# Designing a minibinder for a Bacillaceae thioredoxin family protein

The target is a thioredoxin family protein from Bacillaceae: MRTPMQELTKKEAYQYLTSDIGKVVLYVYSPFCGTCRVTTKMLETVSEMLPTVNIGTCNLNAMPGLAQDFKIKSVPYLAIVQNGKIAKEIYAFRSIPYLFETVKKEMINS

The starting binder: PPDYEKMTVEELVNDFLDLARNAPESAFFFNLLAHLKKRYPDGKEVIEAIERLAKEQGFSEEQIESLKELFQ

Predicted structure:
């Protein structure tokens, strides 16, 4: 059973960013962030188009230390992380086609 | 960047409220939130300061409750 976007605990978010668990997508947001509402919906659409790609999501209000620990400058934020190293980083989500092609390229076509 | 270790709870909460109003998406907001949670783990002093200082600064009751929940 797939879970296209899964809300992560603090421990899971740190594991995504530090552990040798393969290639993962991390999306970081805040309930206080107006643009995050739009980008969350955009990413939900992309995840439905790429059902084999699992996206971990984290509420930065619940784990604010993550920002300093991984030098996240603002929300919304998306990272594609491979074996504890950031392979691709997005602050400007732009459009659904842009997000789709970026995620597909990094997670499926590479 | 301010030396948070030398600031009073009132000084920290004033900066926190400014960031909450003007830049809640910024790492500065989350870094200060993390500092406050570490320094005041039961949250009581921070909650009391938010309630007093945010009212003086024109935050709505809804905004005040949302900010207090971060420390509960």

Every structure here is modeled and every binding effect is a prediction, not a measurement.

1. What do N31S and L33T do together? Prediction: the variant ranks far lower than the template, our running best and for now the starting binder. In binder helix 2, Asn31 only grazes target Ala67 and Gln68, while Leu33 rests against target Asn61 and Pro64. The variant has no reliable docking. Threonine may be too short to replace leucine, but either mutation could be responsible.

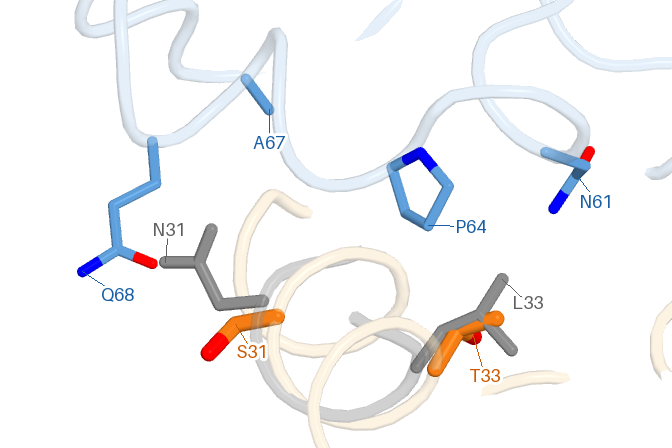
N31S and L33T beside target Asn61, Pro64, Ala67 and Gln68, with old side chains gray, new ones orange and target residues blue. The close-ups each come from a single predicted structure, whose polar contacts are dashed; only those that persist from model to model count as bonds in the text.

2. How does helix 2 respond to F30Q and A34I? Prediction: binding is much weaker. Binder Phe30 sits against target Ser30, Leu60, Asn61, Pro64 and Val75, and binder Ala34 also meets Pro64. The model cannot place this variant confidently. Losing the ring and crowding Pro64 are both plausible causes.

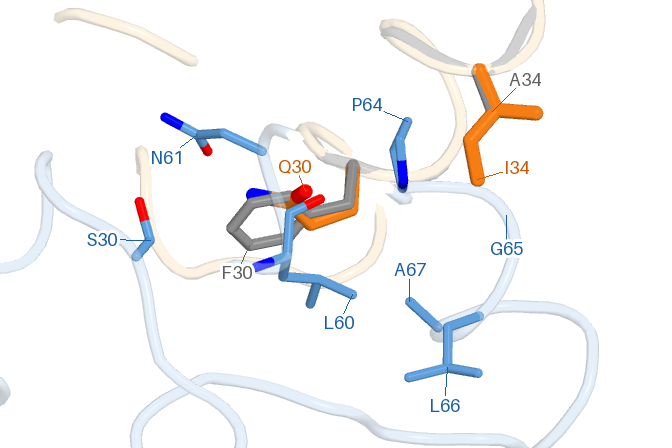
F30Q and A34I, overlaid on the template's pose, near target Leu60, Asn61 and Pro64.

3. Does L67I, in helix 4, make a difference? Prediction: the ranking is essentially unchanged, and the template stays. Leucine and isoleucine both lean on target Phe32, suggesting that either hydrophobic shape serves here.

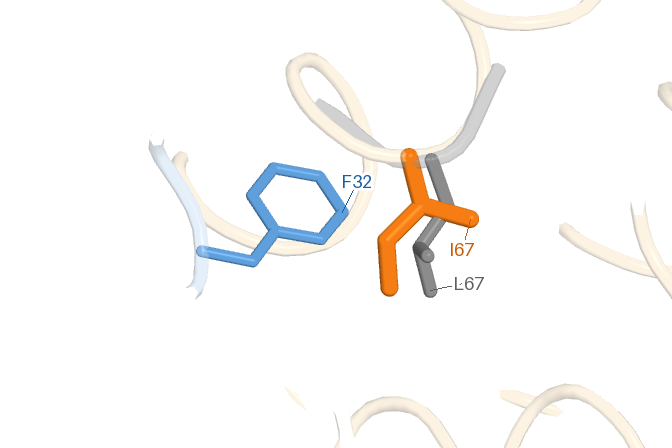
L67I beside target Phe32.

4. What about N31D alone? Prediction: it ranks far lower. Aspartate is nearly the size of asparagine but negatively charged, and the binding mode becomes uncertain. Asn31's faint contact with target Ala67 and Gln68 does not explain so large a drop.

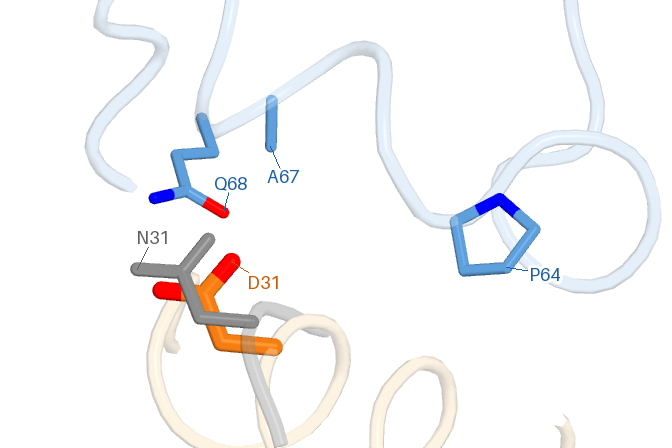
N31D near target Pro64, Ala67 and Gln68.

5. What happens with E25L and S26Q, in the loop before helix 2? Prediction: the pair binds much more weakly. Binder Glu25 touches target Cys33 and Val75, and its backbone hydrogen-bonds to Val75's backbone. Binder Ser26 just brushes target Lys73 and Ser74. No dependable pose remains, and the effects of the mutations cannot be separated.

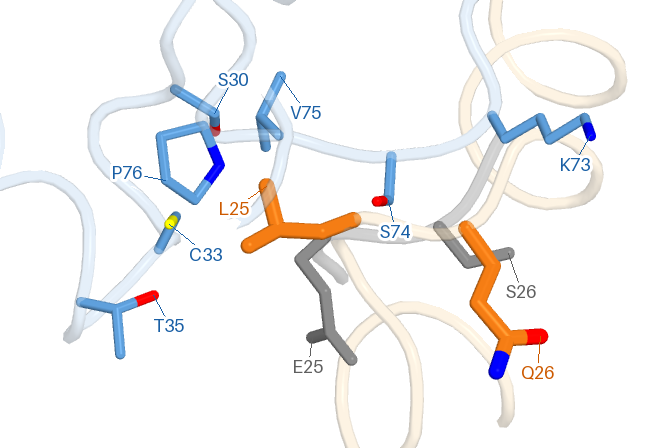
E25L and S26Q, overlaid on the template's pose, near target Cys33, Lys73, Ser74 and Val75.

6. How does the charge reversal E25R fare? Prediction: it ranks far below the template. Arg25 keeps the backbone bond to target Val75 but loses the packing against Cys33 and Val75, and the binder shifts. Its Phe30 leaves target Leu60 and picks up Phe32 and Cys33, while its Ala27 and Phe29 lose their packing on target Lys73 and Phe32, respectively. The side chain at 25 seems to help set the binder's position.

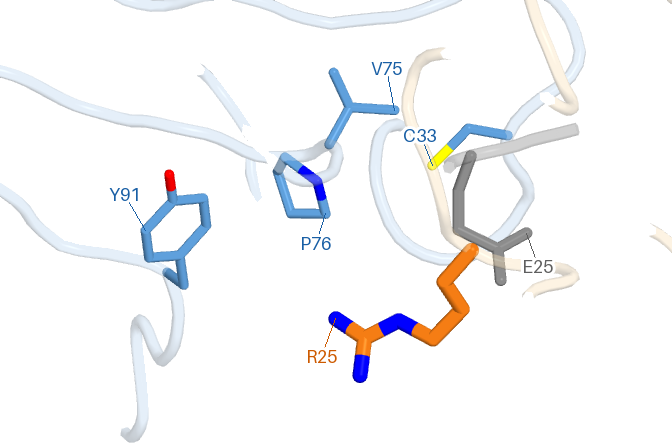
E25R near target Cys33, Val75, Pro76 and Tyr91.

7. What comes of A27F with F29L, both in helix 2? Prediction: much weaker binding, with no trustworthy pose. Binder Ala27 lies against target Lys73, sharing a backbone hydrogen bond, and binder Phe29 meets target Phe32. A ring at 27 might obstruct that close approach, or leucine might poorly replace the aromatic pairing.

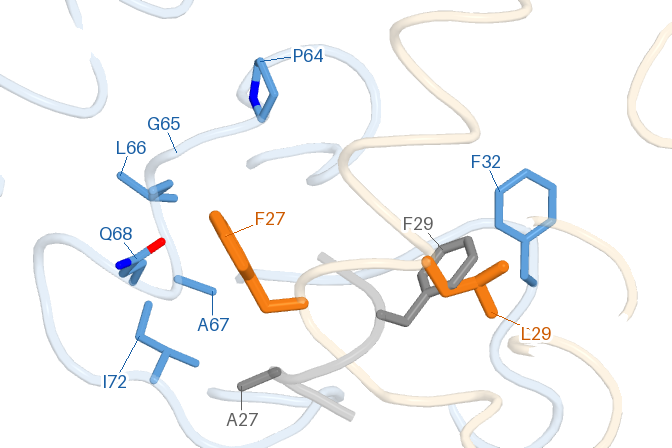
A27F and F29L with target Phe32, Pro64, Ala67 and Ile72.

8. What is the effect of D15E plus Q63K? Prediction: the variant ranks higher and becomes the template. Position 15, in helix 1, has no lasting target contact before or after. In helix 4, Gln63 has none either, whereas Lys63 lightly touches target Phe32. Lysine's long carbon chain may suit the ring, but that touch hardly explains the gain, and neither mutation is tested alone.

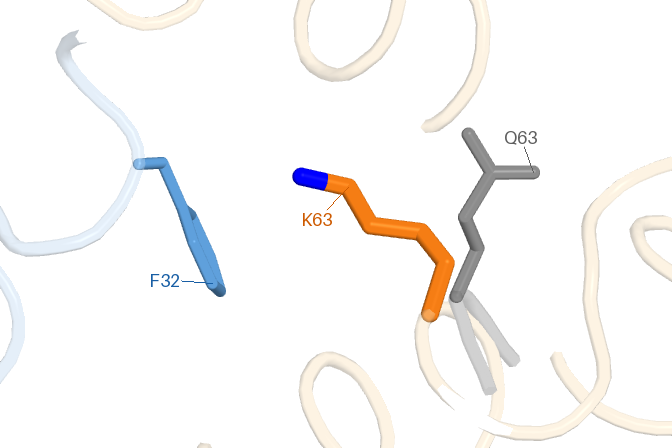
Q63K beside target Phe32.

9. What does F30D do to this template? Prediction: it binds far more weakly, and its placement is uncertain. Aspartate puts a short, charged group where the ring met target Leu60, Pro64 and Val75. That probably sacrifices packing and adds the cost of pulling a charge out of water.

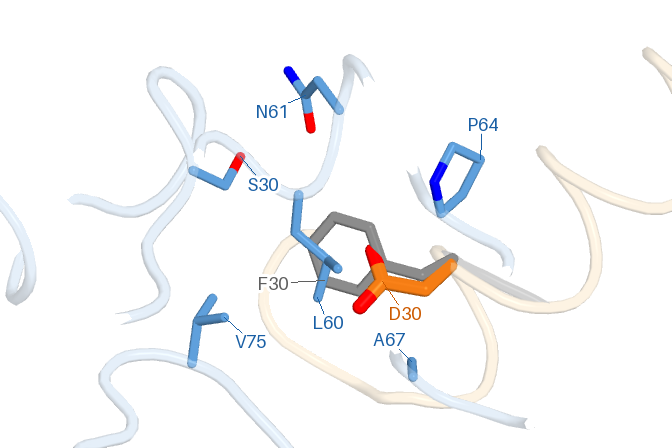
F30D, overlaid on the template's pose, near target Leu60, Pro64 and Val75.

10. And the small, uncharged substitution F30S? Prediction: this variant ranks far lower too. Again no convincing complex forms. Since serine is neutral, the missing hydrophobic bulk is the likely common problem.

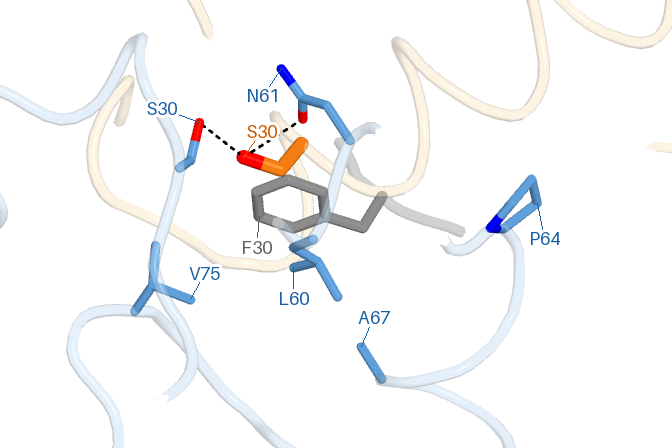
F30S near target Leu60, Pro64 and Val75.

11. Where does L33Q land? Prediction: it binds more tightly and takes over as the template. Gln33 preserves leucine's packing on target Asn61 and Pro64 and adds hydrogen bonds to Asn61, including its backbone. Glutamine appears long enough to cover this surface while offering an amide to a polar partner. The gain comes despite binder Glu25 losing touch with target Cys33.

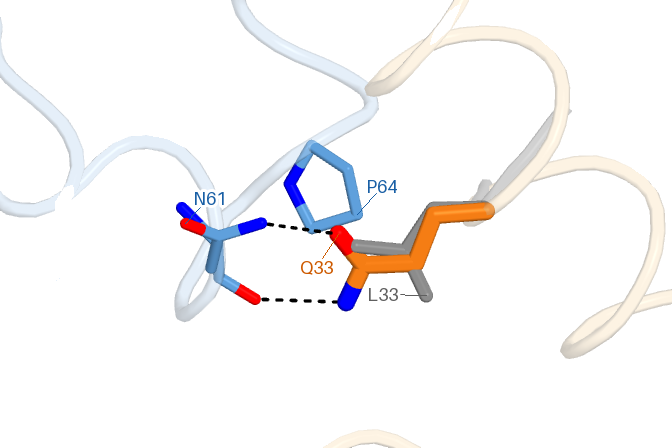
L33Q beside target Asn61 and Pro64.

12. What follows from F29P? Prediction: the ranking falls sharply. The ring that met target Phe32 is gone, and the docking becomes unreliable. Proline also lacks a backbone NH and may distort helix 2, so lost packing need not be the whole story.

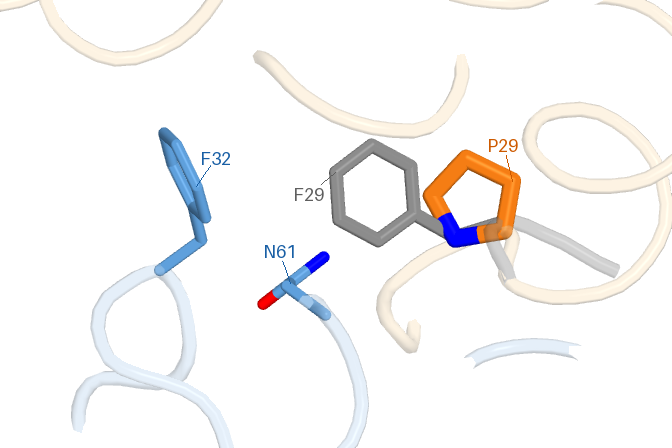
F29P, overlaid on the template's pose, near target Phe32 and Asn61.

13. How does F30V compare? Prediction: it ranks lower, though the drop is milder than with aspartate or serine. Val30 still reaches target Leu60 and Pro64 but gives up Ser30, Asn61 and Val75, while binder Glu25 regains target Cys33. A small hydrophobic side chain apparently does only part of phenylalanine's job.

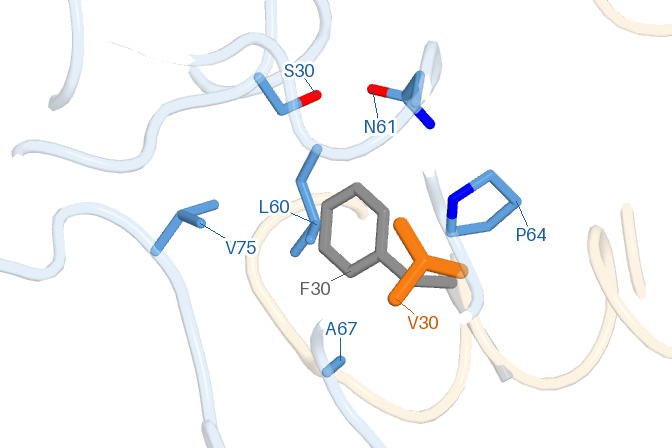
F30V with target Ser30, Leu60, Asn61, Pro64 and Val75.

14. What if Q33L is combined with S66A? Prediction: binding is weaker. Leu33 still sits on target Asn61 and Pro64, but without the hydrogen bonds. In helix 4, Ala66 contacts target Phe32 as serine did. Given variant 11, undoing the glutamine probably contributes, while the effect of S66A is unresolved.

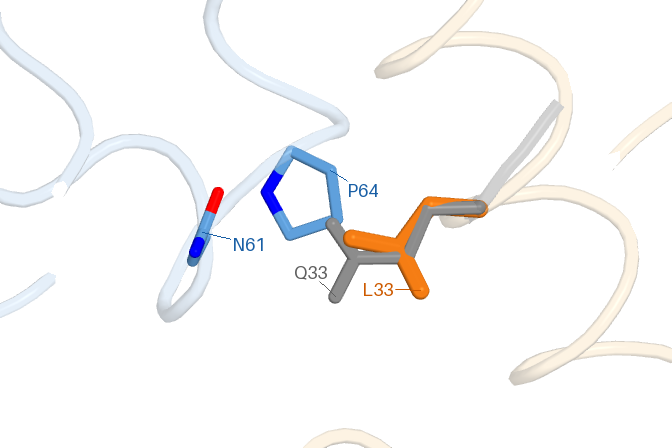
Q33L beside target Asn61 and Pro64.

15. How do F30I and L70R perform? Prediction: they rank far lower, with no well-defined pose. Isoleucine removes the ring at 30, while arginine brings a charge to helix 4, where Leu70 rested on target Phe32 and Asn61. Either could disrupt the packing.

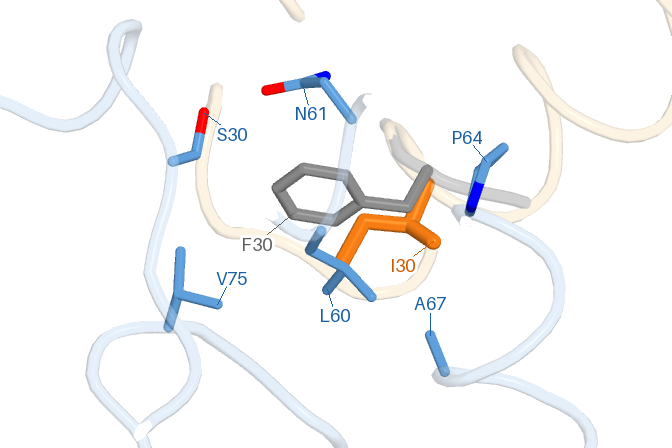
F30I, overlaid on the template's pose, near target Leu60, Pro64 and Val75.

16. What results from S26E with F30W? Prediction: the variant binds much more weakly. Glu26 only skims target Lys73. Trp30 keeps target Leu60 and Val75 but trades Ser30, Asn61 and Pro64 for Ala67, Lys73 and Ser74. Binder Asn31 gains a hydrogen bond to target Gln68, but binder Ala27 and Leu70 lose their packing on target Lys73 and Asn61, respectively. The larger ring may fit poorly, although S26E could share the blame.

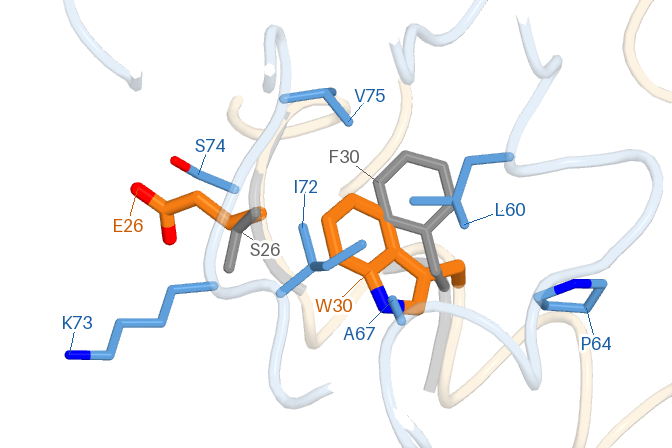
S26E and F30W with target Leu60, Pro64, Ala67, Lys73, Ser74 and Val75.

The best design is variant 11, which carries D15E, Q63K and L33Q, has a confidently modeled interface and ranks far higher than the start: PPDYEKMTVEELVNEFLDLARNAPESAFFFNLQAHLKKRYPDGKEVIEAIERLAKEQGFSEEKIESLKELFQ

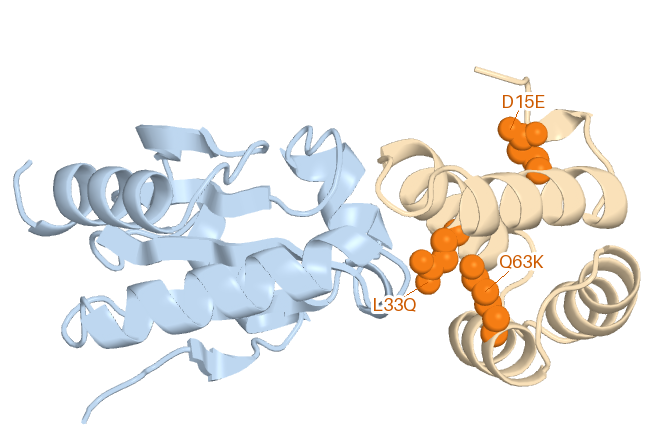
The final complex, with the target pale blue, the binder pale orange and side chains that differ from the start as orange spheres.

The predictions favor an interface built around binder Phe30, set against target Ser30, Leu60, Asn61, Pro64 and Val75. Every variant that replaces it ranks lower. Nearby, they favor glutamine at binder position 33, which both packs and hydrogen-bonds with target Asn61, while binder Ala34 rests on target Pro64.

Target Phe32 is the other focus, surrounded in the final model by binder Pro24, Phe29, Lys63, Ser66, Leu67 and Leu70. Isoleucine serves about as well as leucine at 67, and Lys63 is supported only together with Glu15. Binder Glu25 and Ala27 supply backbone hydrogen bonds to target Val75 and Lys73.

The modeled results argue against small or charged residues at binder position 30, arginine at 25, proline at 29 and aspartate at 31. Bulk at 27 or 34 and charge at 70 also look risky, though they appear only alongside other mutations.